Target, nitrogen regulatory protein P-II from Robiginitomaculum sp.: MAEFNEKQKKDASMIYNEITATVDVLAMKKVRLSLQKIGVPGISVFQVRGYGERKNFFRRGWMQQSNCVRVFAPEDQTDRIVNAIMDAAHSGMEGDGIIAVNPLSRFYNIRDKKRIDQ

Starting design, a 92-residue minibinder: GAEEALEKAKAAVASLNDDNVSASLSAELDEEDGIYTLSGINIDLKNDSPDEIEVVVTINERFDPDKKQYYLVDIIVTVTRNGVTRTETFPA

The site centered on a target strand running from G42 to Y51, with a loop at each end and a nearby helix carrying R32, L35 and Q36. The binder's third strand paired with the target strand through backbone hydrogen bonds, while its second and fourth strands added contacts. All structures and binding outcomes here were computed, and none was measured.

The first mutant was V55D+I59V, in the binder's third strand, where V55 paired with the backbone of target R49 and I59 with that of target V45. It was disfavored by the calculation. V59 kept its pairing, but D55 lost its own, as did the binder's I53. Aspartate is a poor strand former and may have frayed this end, though the mutations were not tested separately.

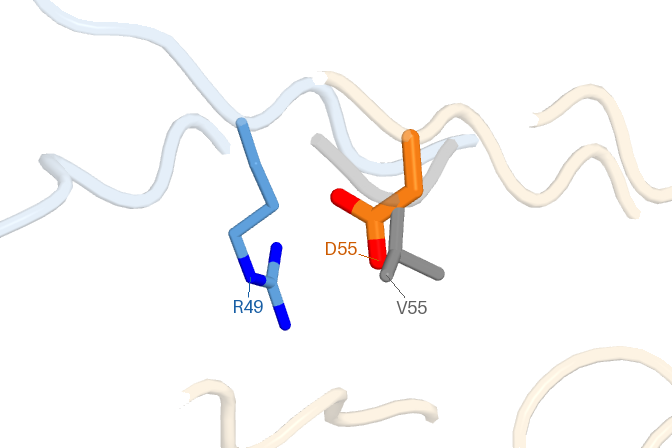
V55D beside target R49, with the old side chain gray, the new one orange and target residues blue. Only one of the repeated predictions is pictured each time, with dashes for its possible hydrogen bonds; a bond that most other predictions lack is treated as absent in the text.

Q69L changed a fourth-strand residue that only grazed target Q36. The prediction stayed about level. Leucine made equally little contact, so its greasier side chain seemed to have little to work with.

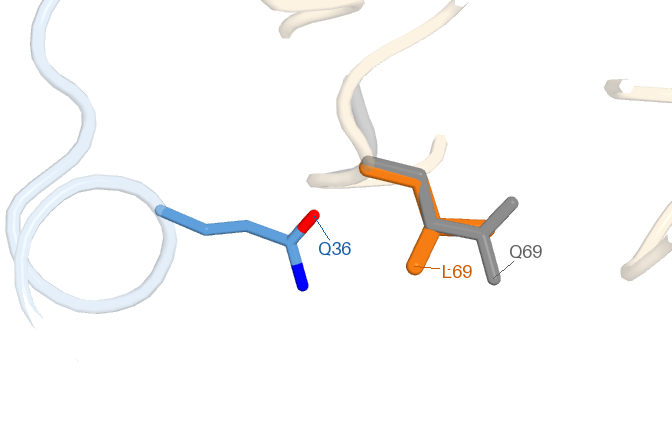
Q69L beside target Q36.

In N47S+R62F, the binder's loop residue N47 had rested against target Y51, and R62 had brushed target P41 and G42. This mutant came out behind in the prediction. Serine still met Y51 and phenylalanine remained peripheral, leaving the loss unexplained.

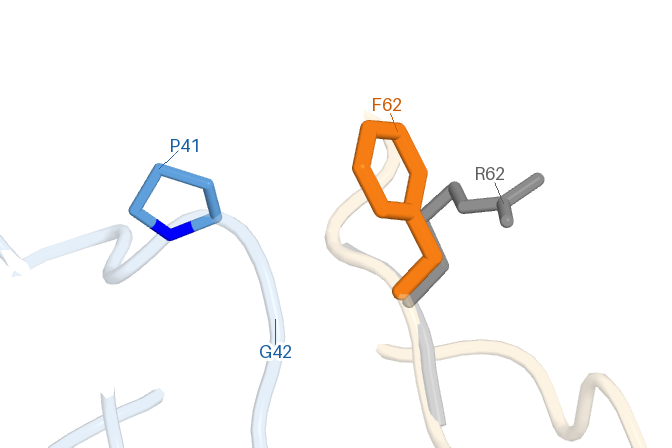
R62F near target P41 and G42.

D44E+E61Y combined a second-strand position lacking steady target contact with a third-strand glutamate that formed a salt bridge to target R32 and paired with target I43. It was predicted to improve binding greatly and became the best design so far. Y61 kept the backbone pairing and lay against target R32, I43 and V45, while E44 stayed uninvolved. Covering nonpolar surface with a ring plausibly outweighed an exposed salt bridge, although neither mutation was tried alone.

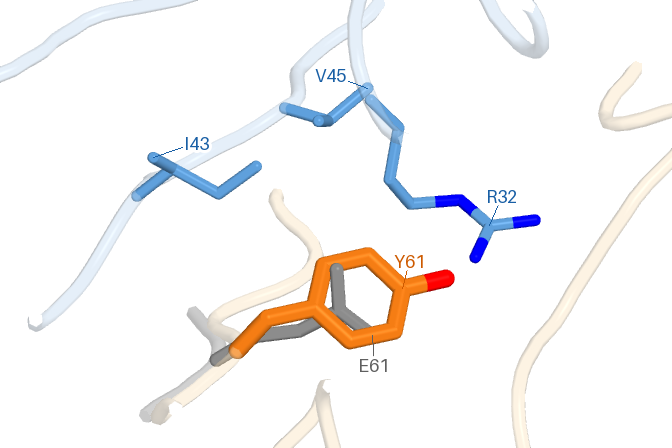
E61Y with target R32, I43 and V45.

E54Y replaced a third-strand glutamate that leaned on target V48. The calculation disfavored it. The tyrosine lay over target G50 instead, and a glycine may have offered less nonpolar surface than the valine had.

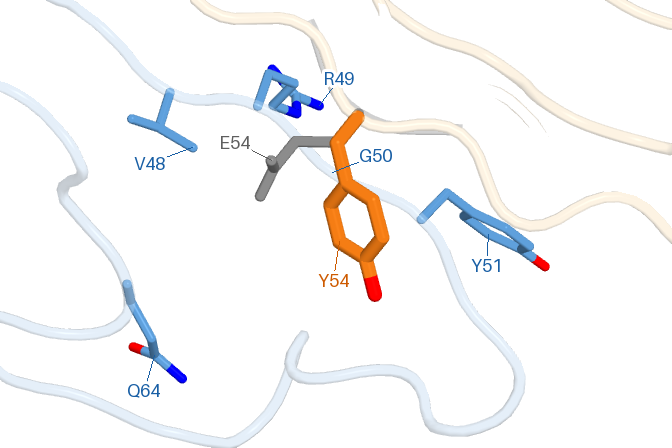
E54Y with target V48, G50 and Y51.

Y70T altered a fourth-strand tyrosine nestled among target R32, L35, Q36 and I43 and hydrogen-bonded to the backbone of target L35 and V40. It was predicted to impair binding severely, and the binder could no longer be placed reliably. Threonine was presumably too short to fill the pocket or reach those backbone groups.

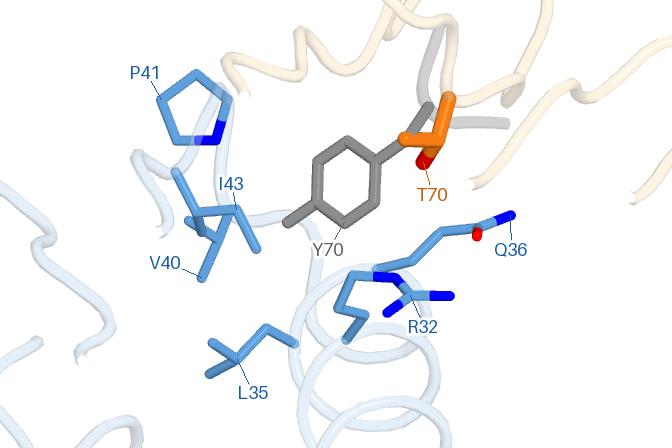
Y70T with target R32, L35, Q36, V40 and I43.

L45F+R62K changed two marginal contacts, the binder's L45 near target R49 to Y51 and its R62 near target P41 and G42. The mutant fell far behind in the prediction. F45 settled against target R49, while K62 sat close to target R111. Repulsion between these positive charges may have contributed, though the original arginine was positive too.

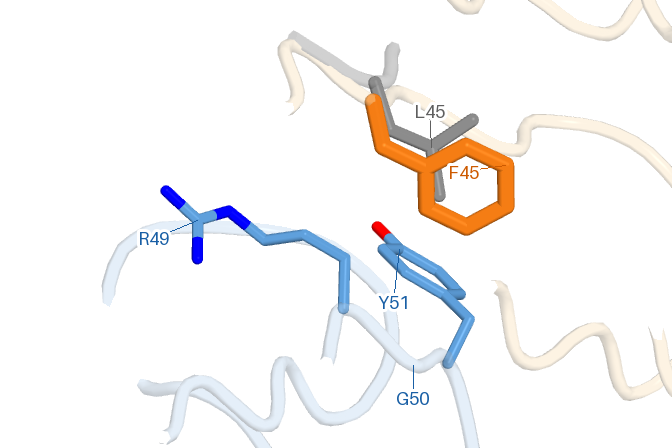
L45F with target R49, G50 and Y51.

I53L+V55Q changed binder residues paired with the backbone of target Y51 and R49, respectively. It was strongly disfavored by the calculation. Both pairings disappeared, along with neighboring contacts. As with V55D, removing branching at the beta carbon, which suits an extended strand, may have loosened this end.

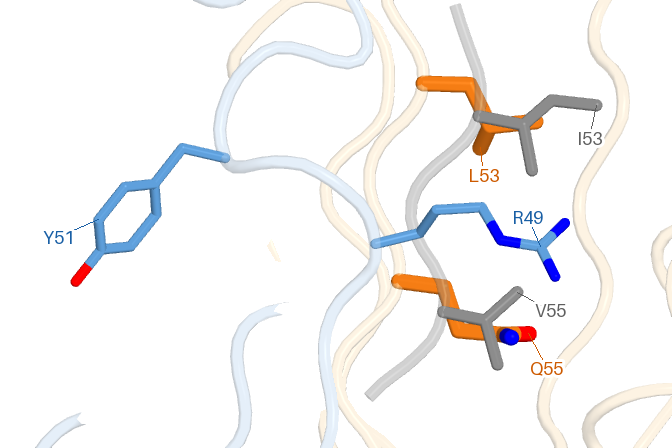
I53L+V55Q with target R49 and Y51.

N42E changed a second-strand asparagine that skimmed target Q47 and R49. It came out ahead in the prediction and was carried forward. E42 formed a salt bridge with target R49, and the binder's D30 and E32 gained bridges to the target helix, D30 with K29 and R32, and E32 with K29. The binder's I43 lost its hydrogen bonds to target Q47 and R49, but better charge matching apparently more than compensated.

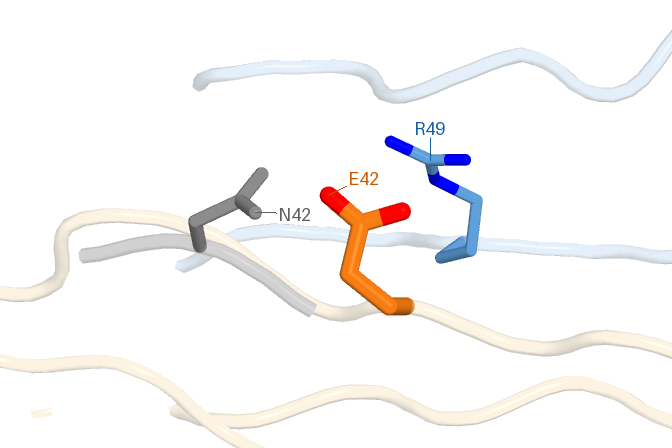
N42E beside target R49, with the old binder superimposed on the new pose.

In F63Y+Q69I, the binder's F63 had covered target Q36, G39 and P41 and paired with the P41 backbone, while Q69 lay at the fringe of Q36. Predicted binding was essentially unchanged, and the pair was not kept. Y63 reproduced the ring's contacts and I69 stayed marginal, suggesting that the added hydroxyl brought little.

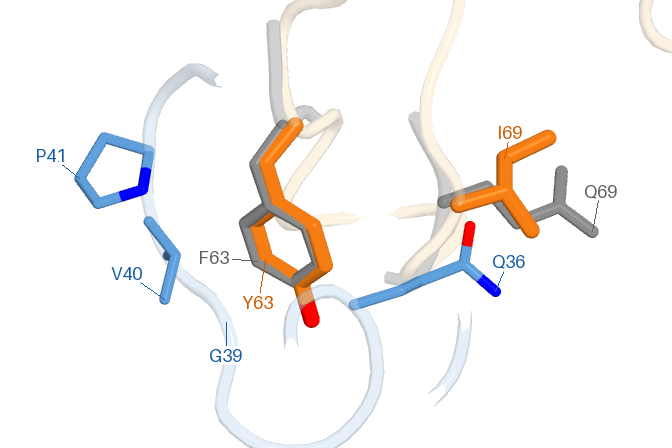
F63Y+Q69I with target Q36, G39 and P41.

L25F+Q69L joined a first-strand position without steady target contact to the glutamine bordering target Q36. The calculation favored it, making it the best design so far. Neither new side chain gained a contact, but the binder's L38 now met target F46 and its I41 met target V48. Since Q69L alone had been neutral in the starting design, F25 may have repositioned the second strand from within the binder, though it was never tested alone.

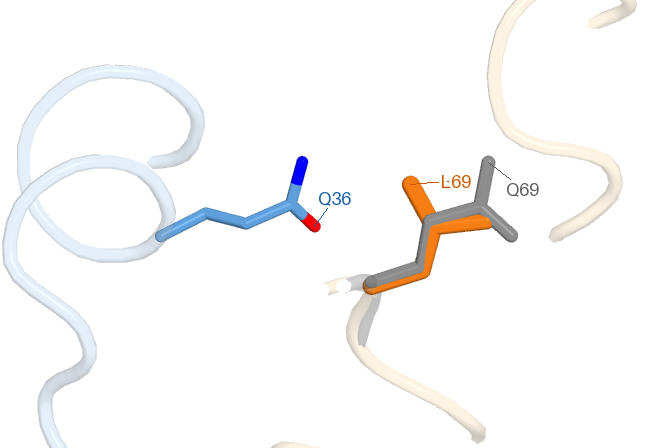
Q69L beside target Q36.

I35P replaced a second-strand isoleucine lying against target R32. It was predicted to impair binding sharply. P35 made no steady target contact, and despite new contacts nearby, the binder's L38 left target F46 and Q47. Proline lacks a backbone NH and probably distorted the strand, besides giving up isoleucine's reach.

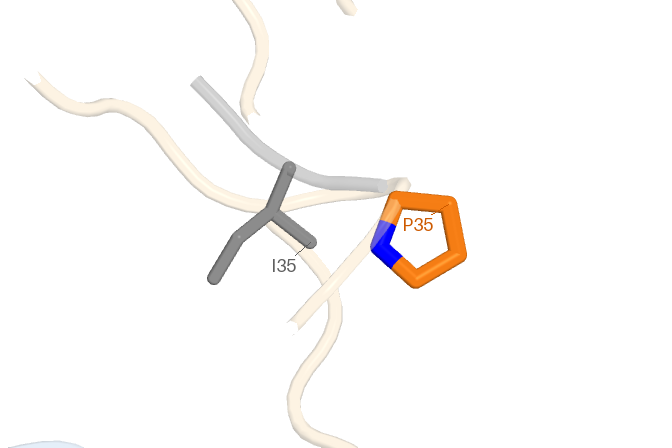
I35P with the old binder superimposed on the new pose and no target residue close enough to draw.

In L38T+N60P, the binder's L38 had rested on target F46 and Q47, and N60 had hydrogen-bonded to target S44. This mutant came out far behind in the prediction. Both interactions vanished. Either the smaller, more polar threonine or a proline within the pairing strand could have been responsible.

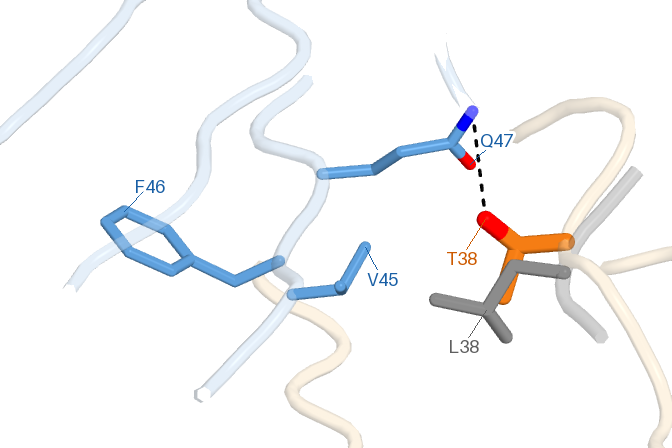
L38T with target V45, F46 and Q47.

N60V changed that same partner of target S44 on its own. The calculation strongly disfavored it. Valine hardly met target I43 and S44, the pose shifted, and several salt bridges to the target helix broke. Like proline, valine has no polar side chain, so the asparagine's hydrogen bond likely helped hold the binder in place.

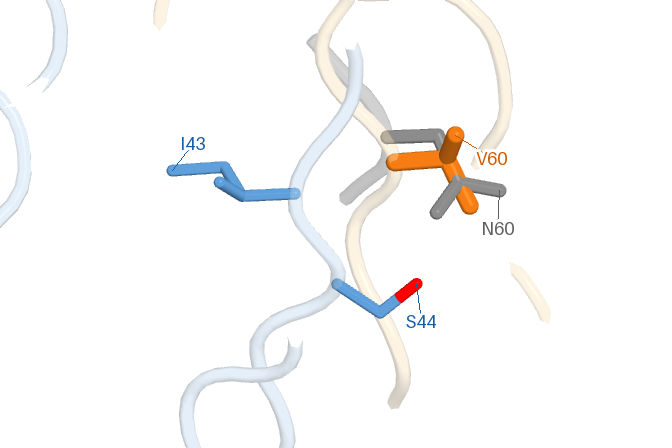
N60V with target I43 and S44.

I35A+Y36F changed the binder isoleucine on target R32 and a neighbor with no steady target contact. It was predicted to impair binding. Both new residues only brushed R32, and the salt bridges from binder E32 to target K29 and binder E42 to target R49 were lost. Together with I35P, this suggested that position 35 needed enough bulk to reach the arginine, though Y36F may have contributed.

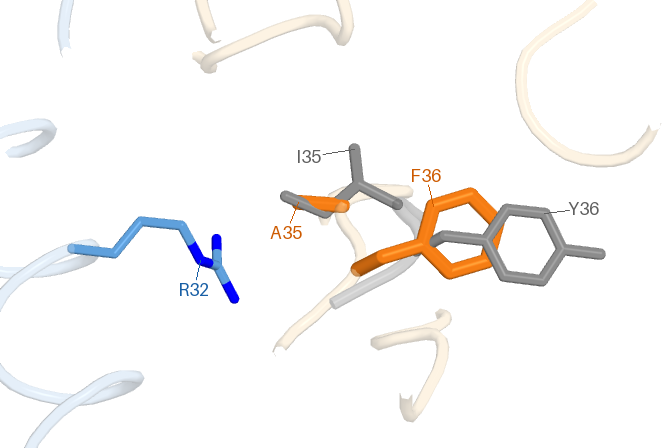
I35A+Y36F beside target R32.

In L45F+E52Y, the binder's L45 had by now settled on target Y51, and its loop residue E52 touched target G52. The mutant came out about even in the prediction and was not kept. F45 retained the Y51 contact, while Y52 made only glancing ones. Phenylalanine thus seemed tolerable at 45, so it need not have caused the earlier loss with R62K.

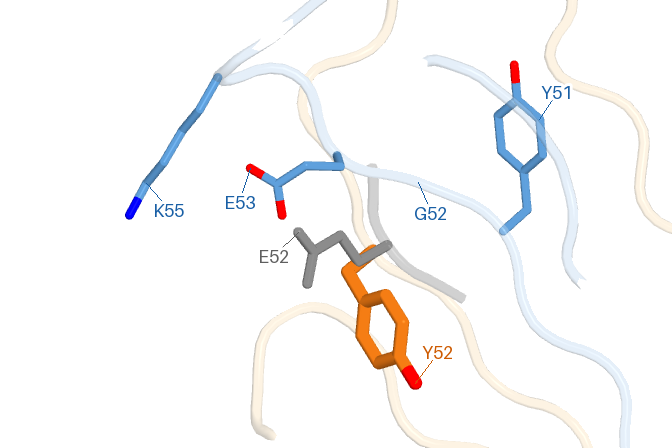
E52Y with target Y51, G52 and E53.

I59V+L69Q shortened the binder residue paired with target V45 and restored the glutamine at the edge of target Q36, which L69 had only grazed. It was heavily disfavored by the calculation. Local contacts looked the same, yet the binder's D30 and E32 lost their salt bridges to the target helix. I59V had appeared in an earlier disfavored mutant too, so its missing methyl group may have mattered, but it was never isolated.

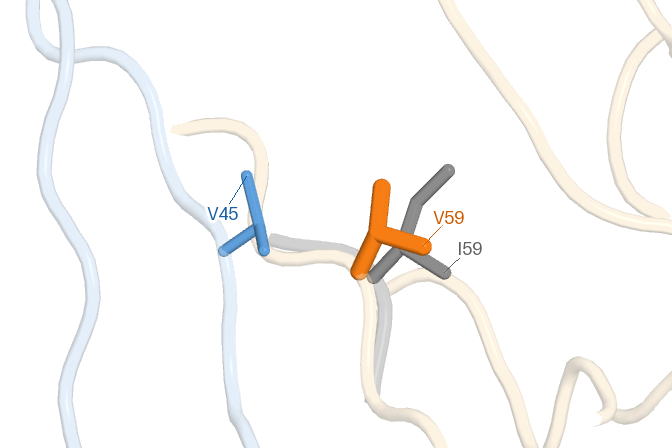
I59V beside target V45.

The best design overall carried L25F+N42E+D44E+E61Y+Q69L. It came out far ahead of the start in the prediction, with a confidently modelled interface.

Final design: GAEEALEKAKAAVASLNDDNVSASFSAELDEEDGIYTLSGIEIELKNDSPDEIEVVVTINYRFDPDKKLYYLVDIIVTVTRNGVTRTETFPA

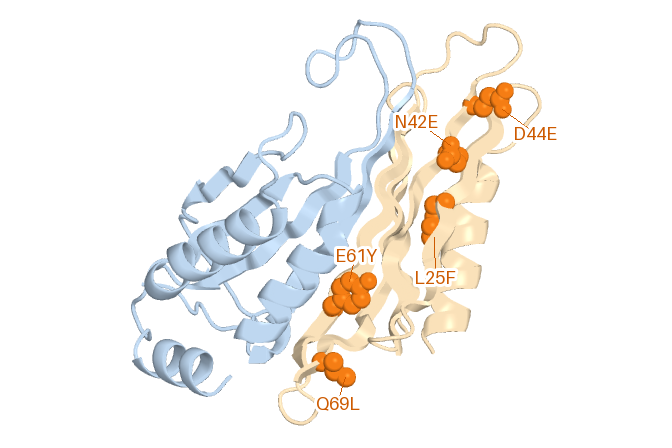
The final complex, with the target pale blue, the binder pale orange and side chains that differ from the start as orange spheres.

Against this target, the predictions favored a binder strand paired along the target backbone from P41 to Y51, with beta-branched residues at binder positions 53, 55 and 59. They favored aromatic rings at 61, 63 and especially 70, covering the surface between the target's helix and strand, and asparagine at 60 to bond with target S44. Sizable nonpolar side chains suited 35 and 38, against target R32 and F46. Acidic residues suited 42, opposite target R49, and 30, 32 and 33, opposite target K29 and R32. The changes to avoid were proline in the interface strands, polar residues at 55, a small side chain at 70 and loss of the hydrogen bond at 60, while added rings at 52 or 54 brought no predicted gain.